# Nanobody mutations against a Verticillium inhibitor I9 domain protein

The target was an inhibitor I9 domain-containing protein from Verticillium.

Target sequence: MRFTALFSVAAAVASTLVSAEKYIIFLKKGASIDEYVAKITAVAPAEVTARFDFFNGLAVETEEHTRDSLAAFPEVESVEVDQIITIGDCNTGPC

Starting nanobody, numbered sequentially along the chain: QVQLVQSGGGLVQAGGSLRLSCAASVRFFSLLMMGWYRQAPGKQRELVADITLAGRIEYADSGKGRFTISRDNAKNTVYLQMNRLKPEDTAVYYCHALDRERGYEQAWGQGTQVTVSS

Folding the sequences together gives this model.
């Protein structure tokens, strides 16, 4: 009789799935970066990885926030995912 | 370090058009944002337009409706099409880029003079 216990190897699939996403957040003119950070970190962990002084915005890295949850605040102009484009797709926007 | 090489510019009559170009030395995936700033005599450098890798575009009010920014990621080049130029558009125009792979380091082009005569 063969042992079916061999199937337990499927558990290994969980070990490498945890990753934080990087986002660029563009705030409306006059919005406070510090106040925005306080709001988002009260909801879920996020690490500020950069502050920009030539536009009102910041970069964050987070496992729990999503593009939509970061954009759910009135002071947000837009949120972009900051990731390497590995598929070569330039999008339908300006290339 | 990213090198930005500008071309275009010059003297044009009011109501005319110019197209500025700026080519980057790195692959298009390295640059989160490219854009154009300008500085008129006696004024601070100001945003004209920017465009991100994801295609977000912002225009300053002074050029909105007359200026168009576009990005050719295959050529690592950004363009500024300036139409219906006014004497108040006279300035040195600078290309700008934000290098995501170098800790969001800024890079600037050498500048090009745009002069709009009335």

All structures and binding outcomes described here were predicted by computation, and none was measured.

1. E58K, in the nanobody's CDR2, left predicted binding about the same. E58 had no steady contact with the target, whereas the lysine formed a salt bridge with target E77. The new charge pair brought no evident benefit, perhaps because water competes well for such groups. The starting design remained the current lead.

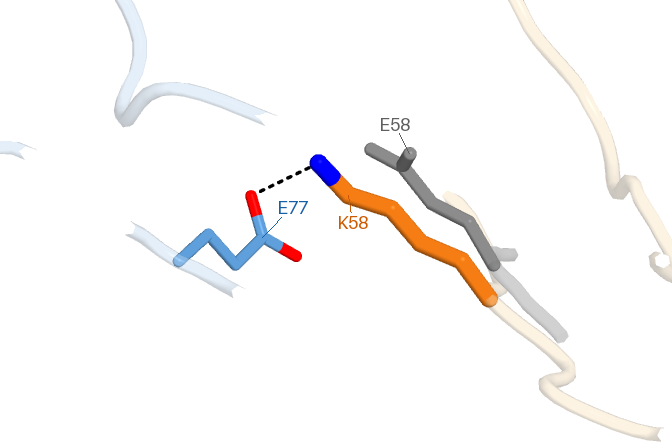
E58K near target E77, with the old side chain in gray, the new one in orange and target residues in blue. The close-ups each come from a single predicted structure, whose polar contacts are dashed; a bond that most other predictions lack is treated as absent in the text.

2. A54P, also in CDR2, came out level with the current lead in the prediction. Alanine had rested against target E80, but proline made no lasting contact. The pose shifted, costing binder T52 its hydrogen bond to E80 and rearranging the packing around target I24, F26 and I84. Gains and losses may have cancelled, and the mutation was not kept.

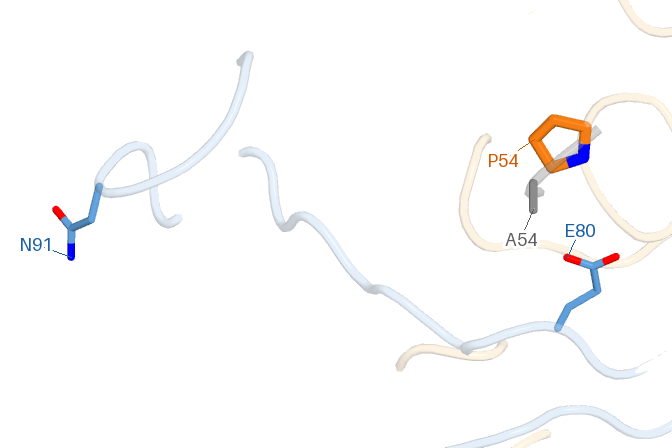
A54P with target E80 and N91.

3. With L32D in CDR1, predicted binding was weaker. Leucine had packed against target I24, and the model could not place the mutant reliably. A carboxylate probably suited neither that nonpolar side chain nor the nearby acidic target residues E80 and D82.

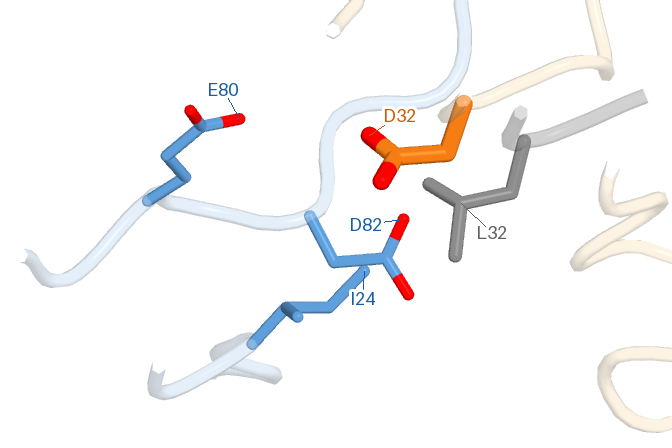
L32D with target I24, E80 and D82.

4. The CDR2 mutant I57Y was less likely to bind, by the model. I57 had made no persistent contact with the target, and the mutant's position was uncertain, so the contacts offered no explanation.

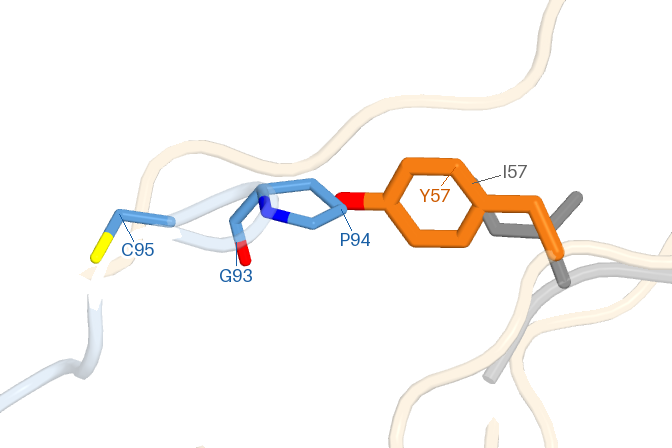
I57Y laid onto the earlier design's pose, with target G93, P94 and C95.

5. Predicted affinity was far lower for Y104D, in CDR3. The tyrosine had lain against target I24, A50, F52 and A59 while hydrogen bonding to target D82. No dependable pose emerged for the mutant. Aspartate is too short and polar to cover that hydrophobic patch, and it probably put like charge near D82 as well.

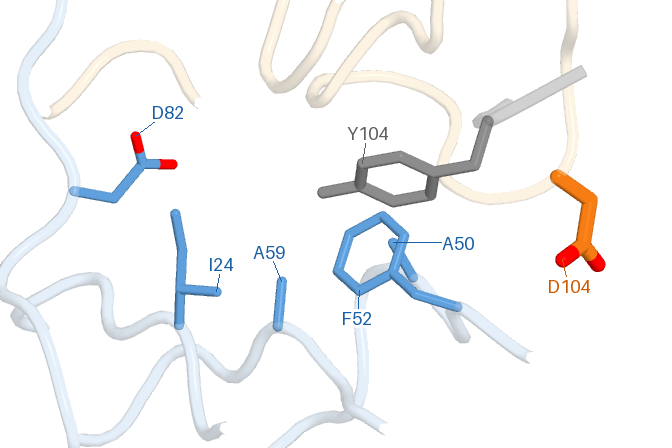
Y104D with target I24, A50, F52, A59 and D82.

6. R56D, in CDR2, came out behind in the prediction. Arginine had packed against target F26 and E80 and hydrogen bonded to target S78. With aspartate, the model settled on no clear binding arrangement. Shortening the side chain and reversing its charge near the target's acidic E77 and E80 was a plausible cause.

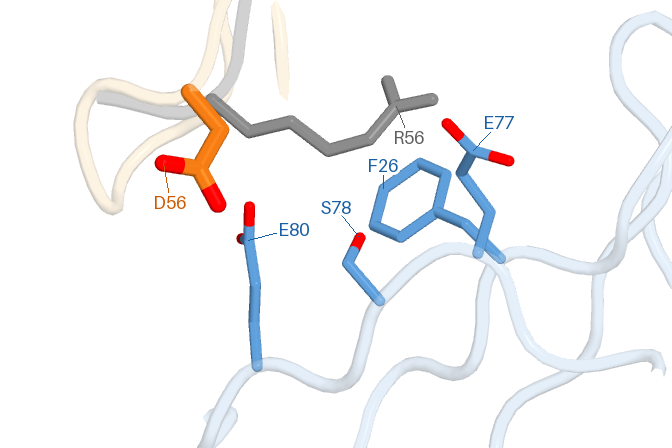
R56D laid onto the earlier design's pose, with target F26, E77, S78 and E80.

7. D99Y, in CDR3, gave stronger predicted binding and became the current lead. Neither residue touched the target consistently, but the pose moved. In CDR1, F28 now packed against target T86, F29 against target I87 and L32 against target D82, while binder R100 lost a hydrogen bond to the backbone of target Q83. The benefit seemed indirect, arising perhaps from the new fit or from removing a negative charge opposite an acidic target.

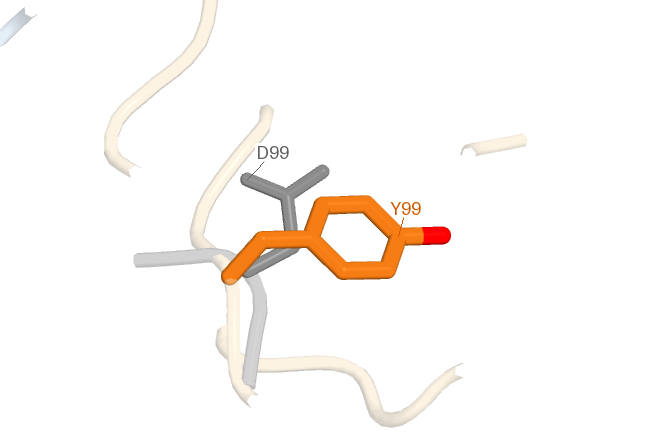
D99Y with the old binder laid onto the new pose and no target residue close enough to be drawn.

8. Predicted affinity was higher with F29S in CDR1, which joined D99Y in the current lead. F29 had packed against target I87 and shared a backbone hydrogen bond with target I85, whereas serine only grazed target I84 and I85. Binder L32 gained packing against I84, but binder R27 lost a salt bridge to target D89 and binder L53 left I85. These contacts did not readily explain the gain, although a smaller side chain may have let the loop settle more comfortably.

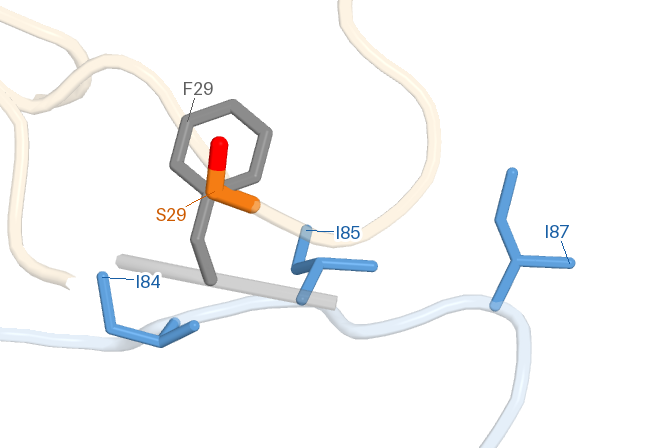
F29S with target I84, I85 and I87.

9. The CDR3 mutant R100Y fell far behind the current lead in the prediction. Arginine had packed against target K22, D82 and I84, forming a salt bridge with D82 despite the like charge of K22. Tyrosine merely brushed K22 and I84, and binder L32 also lost its contact with I84. The pairing with D82 appeared to be worth much more than any relief from repulsion by K22.

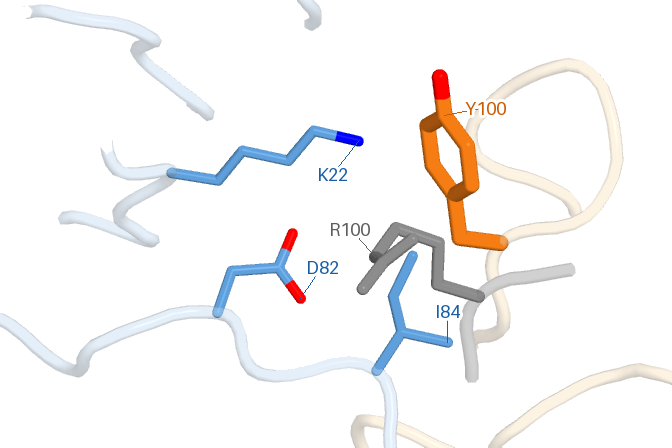
R100Y with target K22, D82 and I84.

10. L32Y weakened predicted binding. In the current lead, leucine sat against target D82 and I84. Tyrosine reached instead to target I24 and E80, hydrogen bonding to the latter, and binder S29 gained a backbone hydrogen bond with target I85. The added bonds apparently did not make up for the loss of leucine's fit.

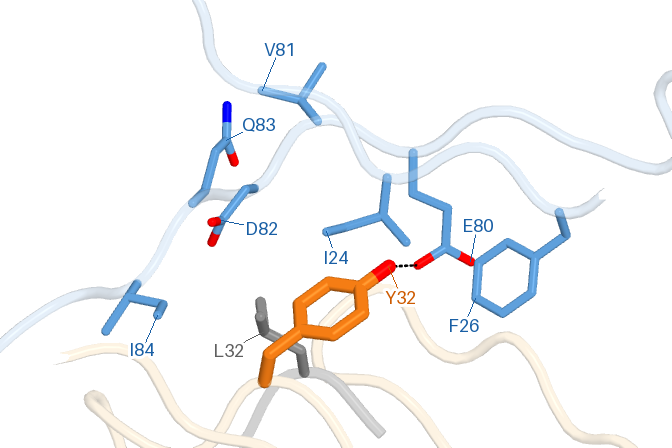
L32Y with target I24, E80, D82, I84 and neighboring residues.

11. T52R made the nanobody much less likely to bind, by the model. This CDR2 threonine had packed against target F26 and E80 and hydrogen bonded to E80. Arginine kept only the F26 contact, even though its charge complemented the glutamate. The pose shifted, with binder L53 and N73 gaining target I85 and I87, respectively, while binder L32 lost target I84 and binder A54 lost E80. The site probably lacked room for so long a side chain.

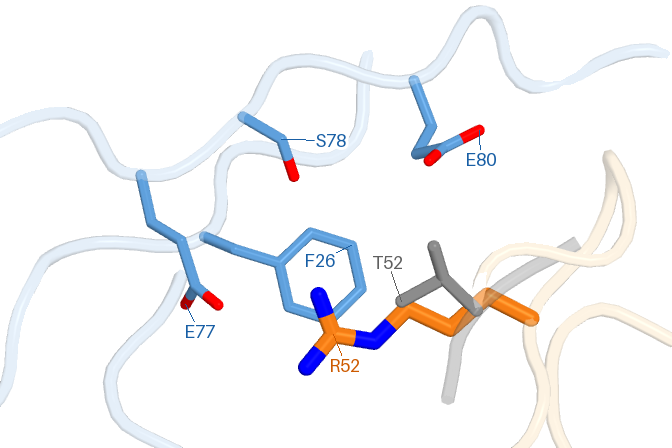
T52R with target F26, E77, S78 and E80.

12. Predicted affinity was lower for L32R. Arginine packed against target I24 and D82 and formed a salt bridge with D82, but gave up leucine's contact with target I84. Since binder R100 already paired with D82, a second positive partner may have added little to offset the poorer fit.

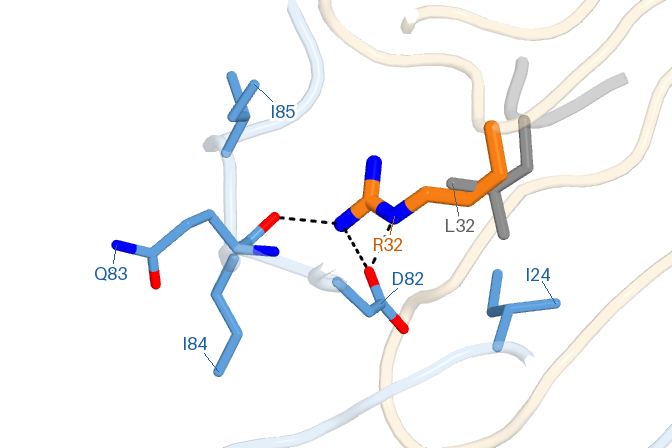
L32R with target I24, D82, I84 and neighboring residues.

13. L32G also trailed the current lead in the prediction. Where leucine had packed against target D82 and I84, glycine made only glancing contact with I84. Binder R100 lost its packing against D82, and binder Y104 lost target I24. Removing the side chain seemed to loosen the surrounding interface too.

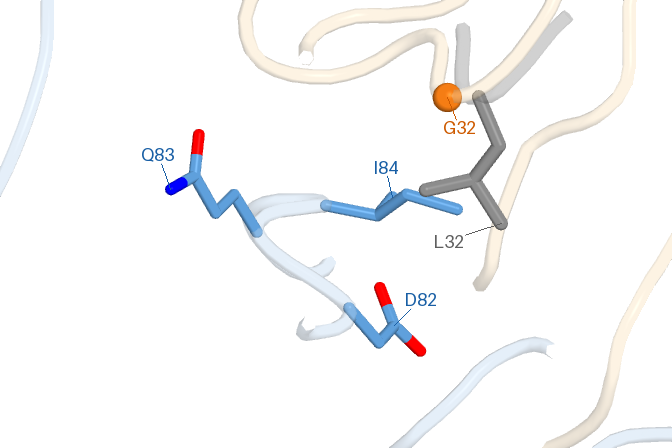
L32G with target D82, Q83 and I84.

14. Y104D, now made in the lead carrying F29S+D99Y, again gave much weaker predicted binding. The tyrosine had still covered target I24, A50, F52 and A59, and had both packed against and hydrogen bonded to target D82. Once more the mutant could not be positioned with any certainty, suggesting that the gains elsewhere had not made this ring dispensable.

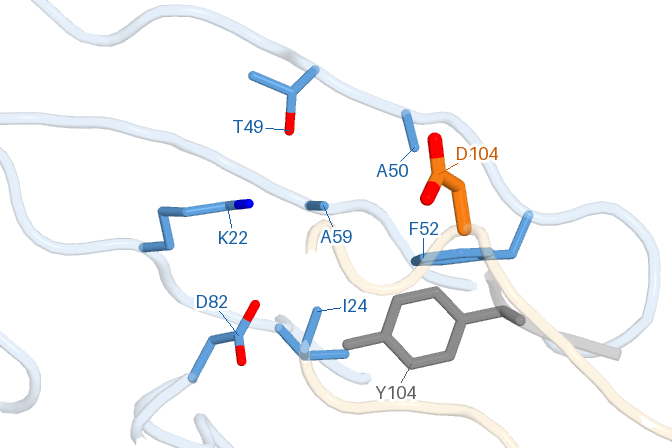
Y104D with target I24, A50, F52, A59, D82 and neighboring residues.

15. By the model, L32H was less likely to bind than the current lead. Histidine packed against target I24 and D82 and hydrogen bonded to D82, but did not keep leucine's contact with target I84. As with tyrosine and arginine, a new polar interaction seemed a poor trade for that nonpolar packing.

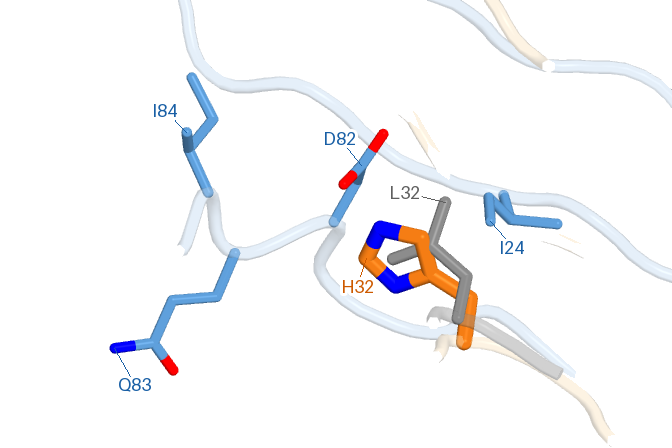
L32H with target I24, D82, Q83 and I84.

16. F28I, in CDR1, came out ahead in the prediction and was carried forward with F29S+D99Y. In this background, neither phenylalanine nor isoleucine held a steady contact with the target. The adjacent binder R27 gained a hydrogen bond to the backbone of target P94, while binder R100 lost its packing against target I84. An effect on the shape of CDR1 was possible, but the contacts did not establish the cause.

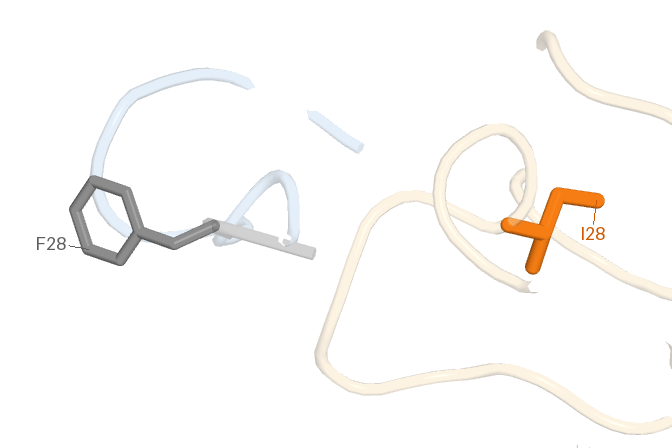
F28I with the old binder laid onto the new pose and no target residue close enough to be drawn.

17. With L32I, predicted affinity was far lower. Isoleucine retained leucine's contact with target D82 but lost target I84, and the pose changed. Binder V26 came away from target I87, and binder R27 lost both its hydrogen bond to target P94 and its packing against target C95. The two residues are isomers, so hydrophobicity alone was evidently insufficient, and branching closer to the backbone may have disturbed CDR1.

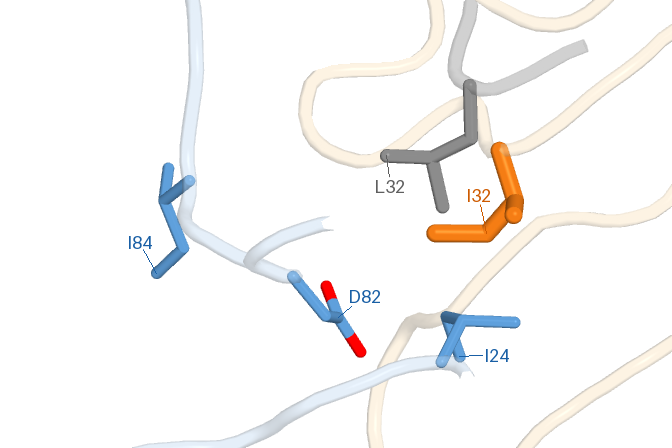
L32I with target I24, D82 and I84.

The best design was mutant 16, which carried F28I+F29S+D99Y. Its predicted binding was far stronger than that of the starting nanobody, and its interface was modelled with confidence.

Final sequence: QVQLVQSGGGLVQAGGSLRLSCAASVRISSLLMMGWYRQAPGKQRELVADITLAGRIEYADSGKGRFTISRDNAKNTVYLQMNRLKPEDTAVYYCHALYRERGYEQAWGQGTQVTVSS

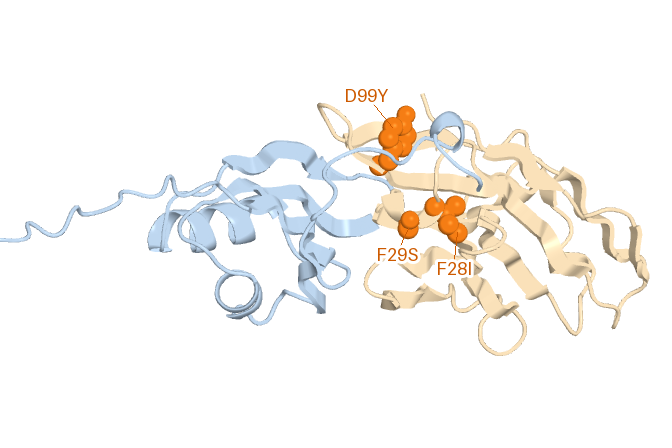
The final complex, with the target in pale blue, the binder in pale orange and the side chains that differ from the start as orange spheres.

Against this target, the predictions favored nonpolar packing on the strands, combined with well-placed partners for the acidic residues. Binder position 104 called for an aromatic side chain such as tyrosine, covering target I24, A50, F52 and A59 and hydrogen bonding to D82. Arginine at binder position 100 supplied a salt bridge to that same aspartate. Position 32 preferred leucine, against target D82 and I84, to all six alternatives tried.

In CDR2, the predictions favored a small hydroxyl-bearing residue at position 52, bonded to target E80, and arginine at 56, which in the final design lay against target F26 and paired with E77. Binder M33, H96, L98 and Q106 packed against the target's phenylalanines, all four touching F54, although these positions went untested.

The favored mutations were isoleucine at binder position 28, serine at 29 and tyrosine at 99, none of which made substantial contact when introduced. In the final model, binder V26, R27, S30 and Y99 engaged the target's C-terminal stretch at I87, G88, P94 and C95. The predictions argued against aspartate at binder positions 32, 56 or 104, arginine at 52, tyrosine at 57 or 100, and giving up a close packing fit for an extra hydrogen bond or salt bridge.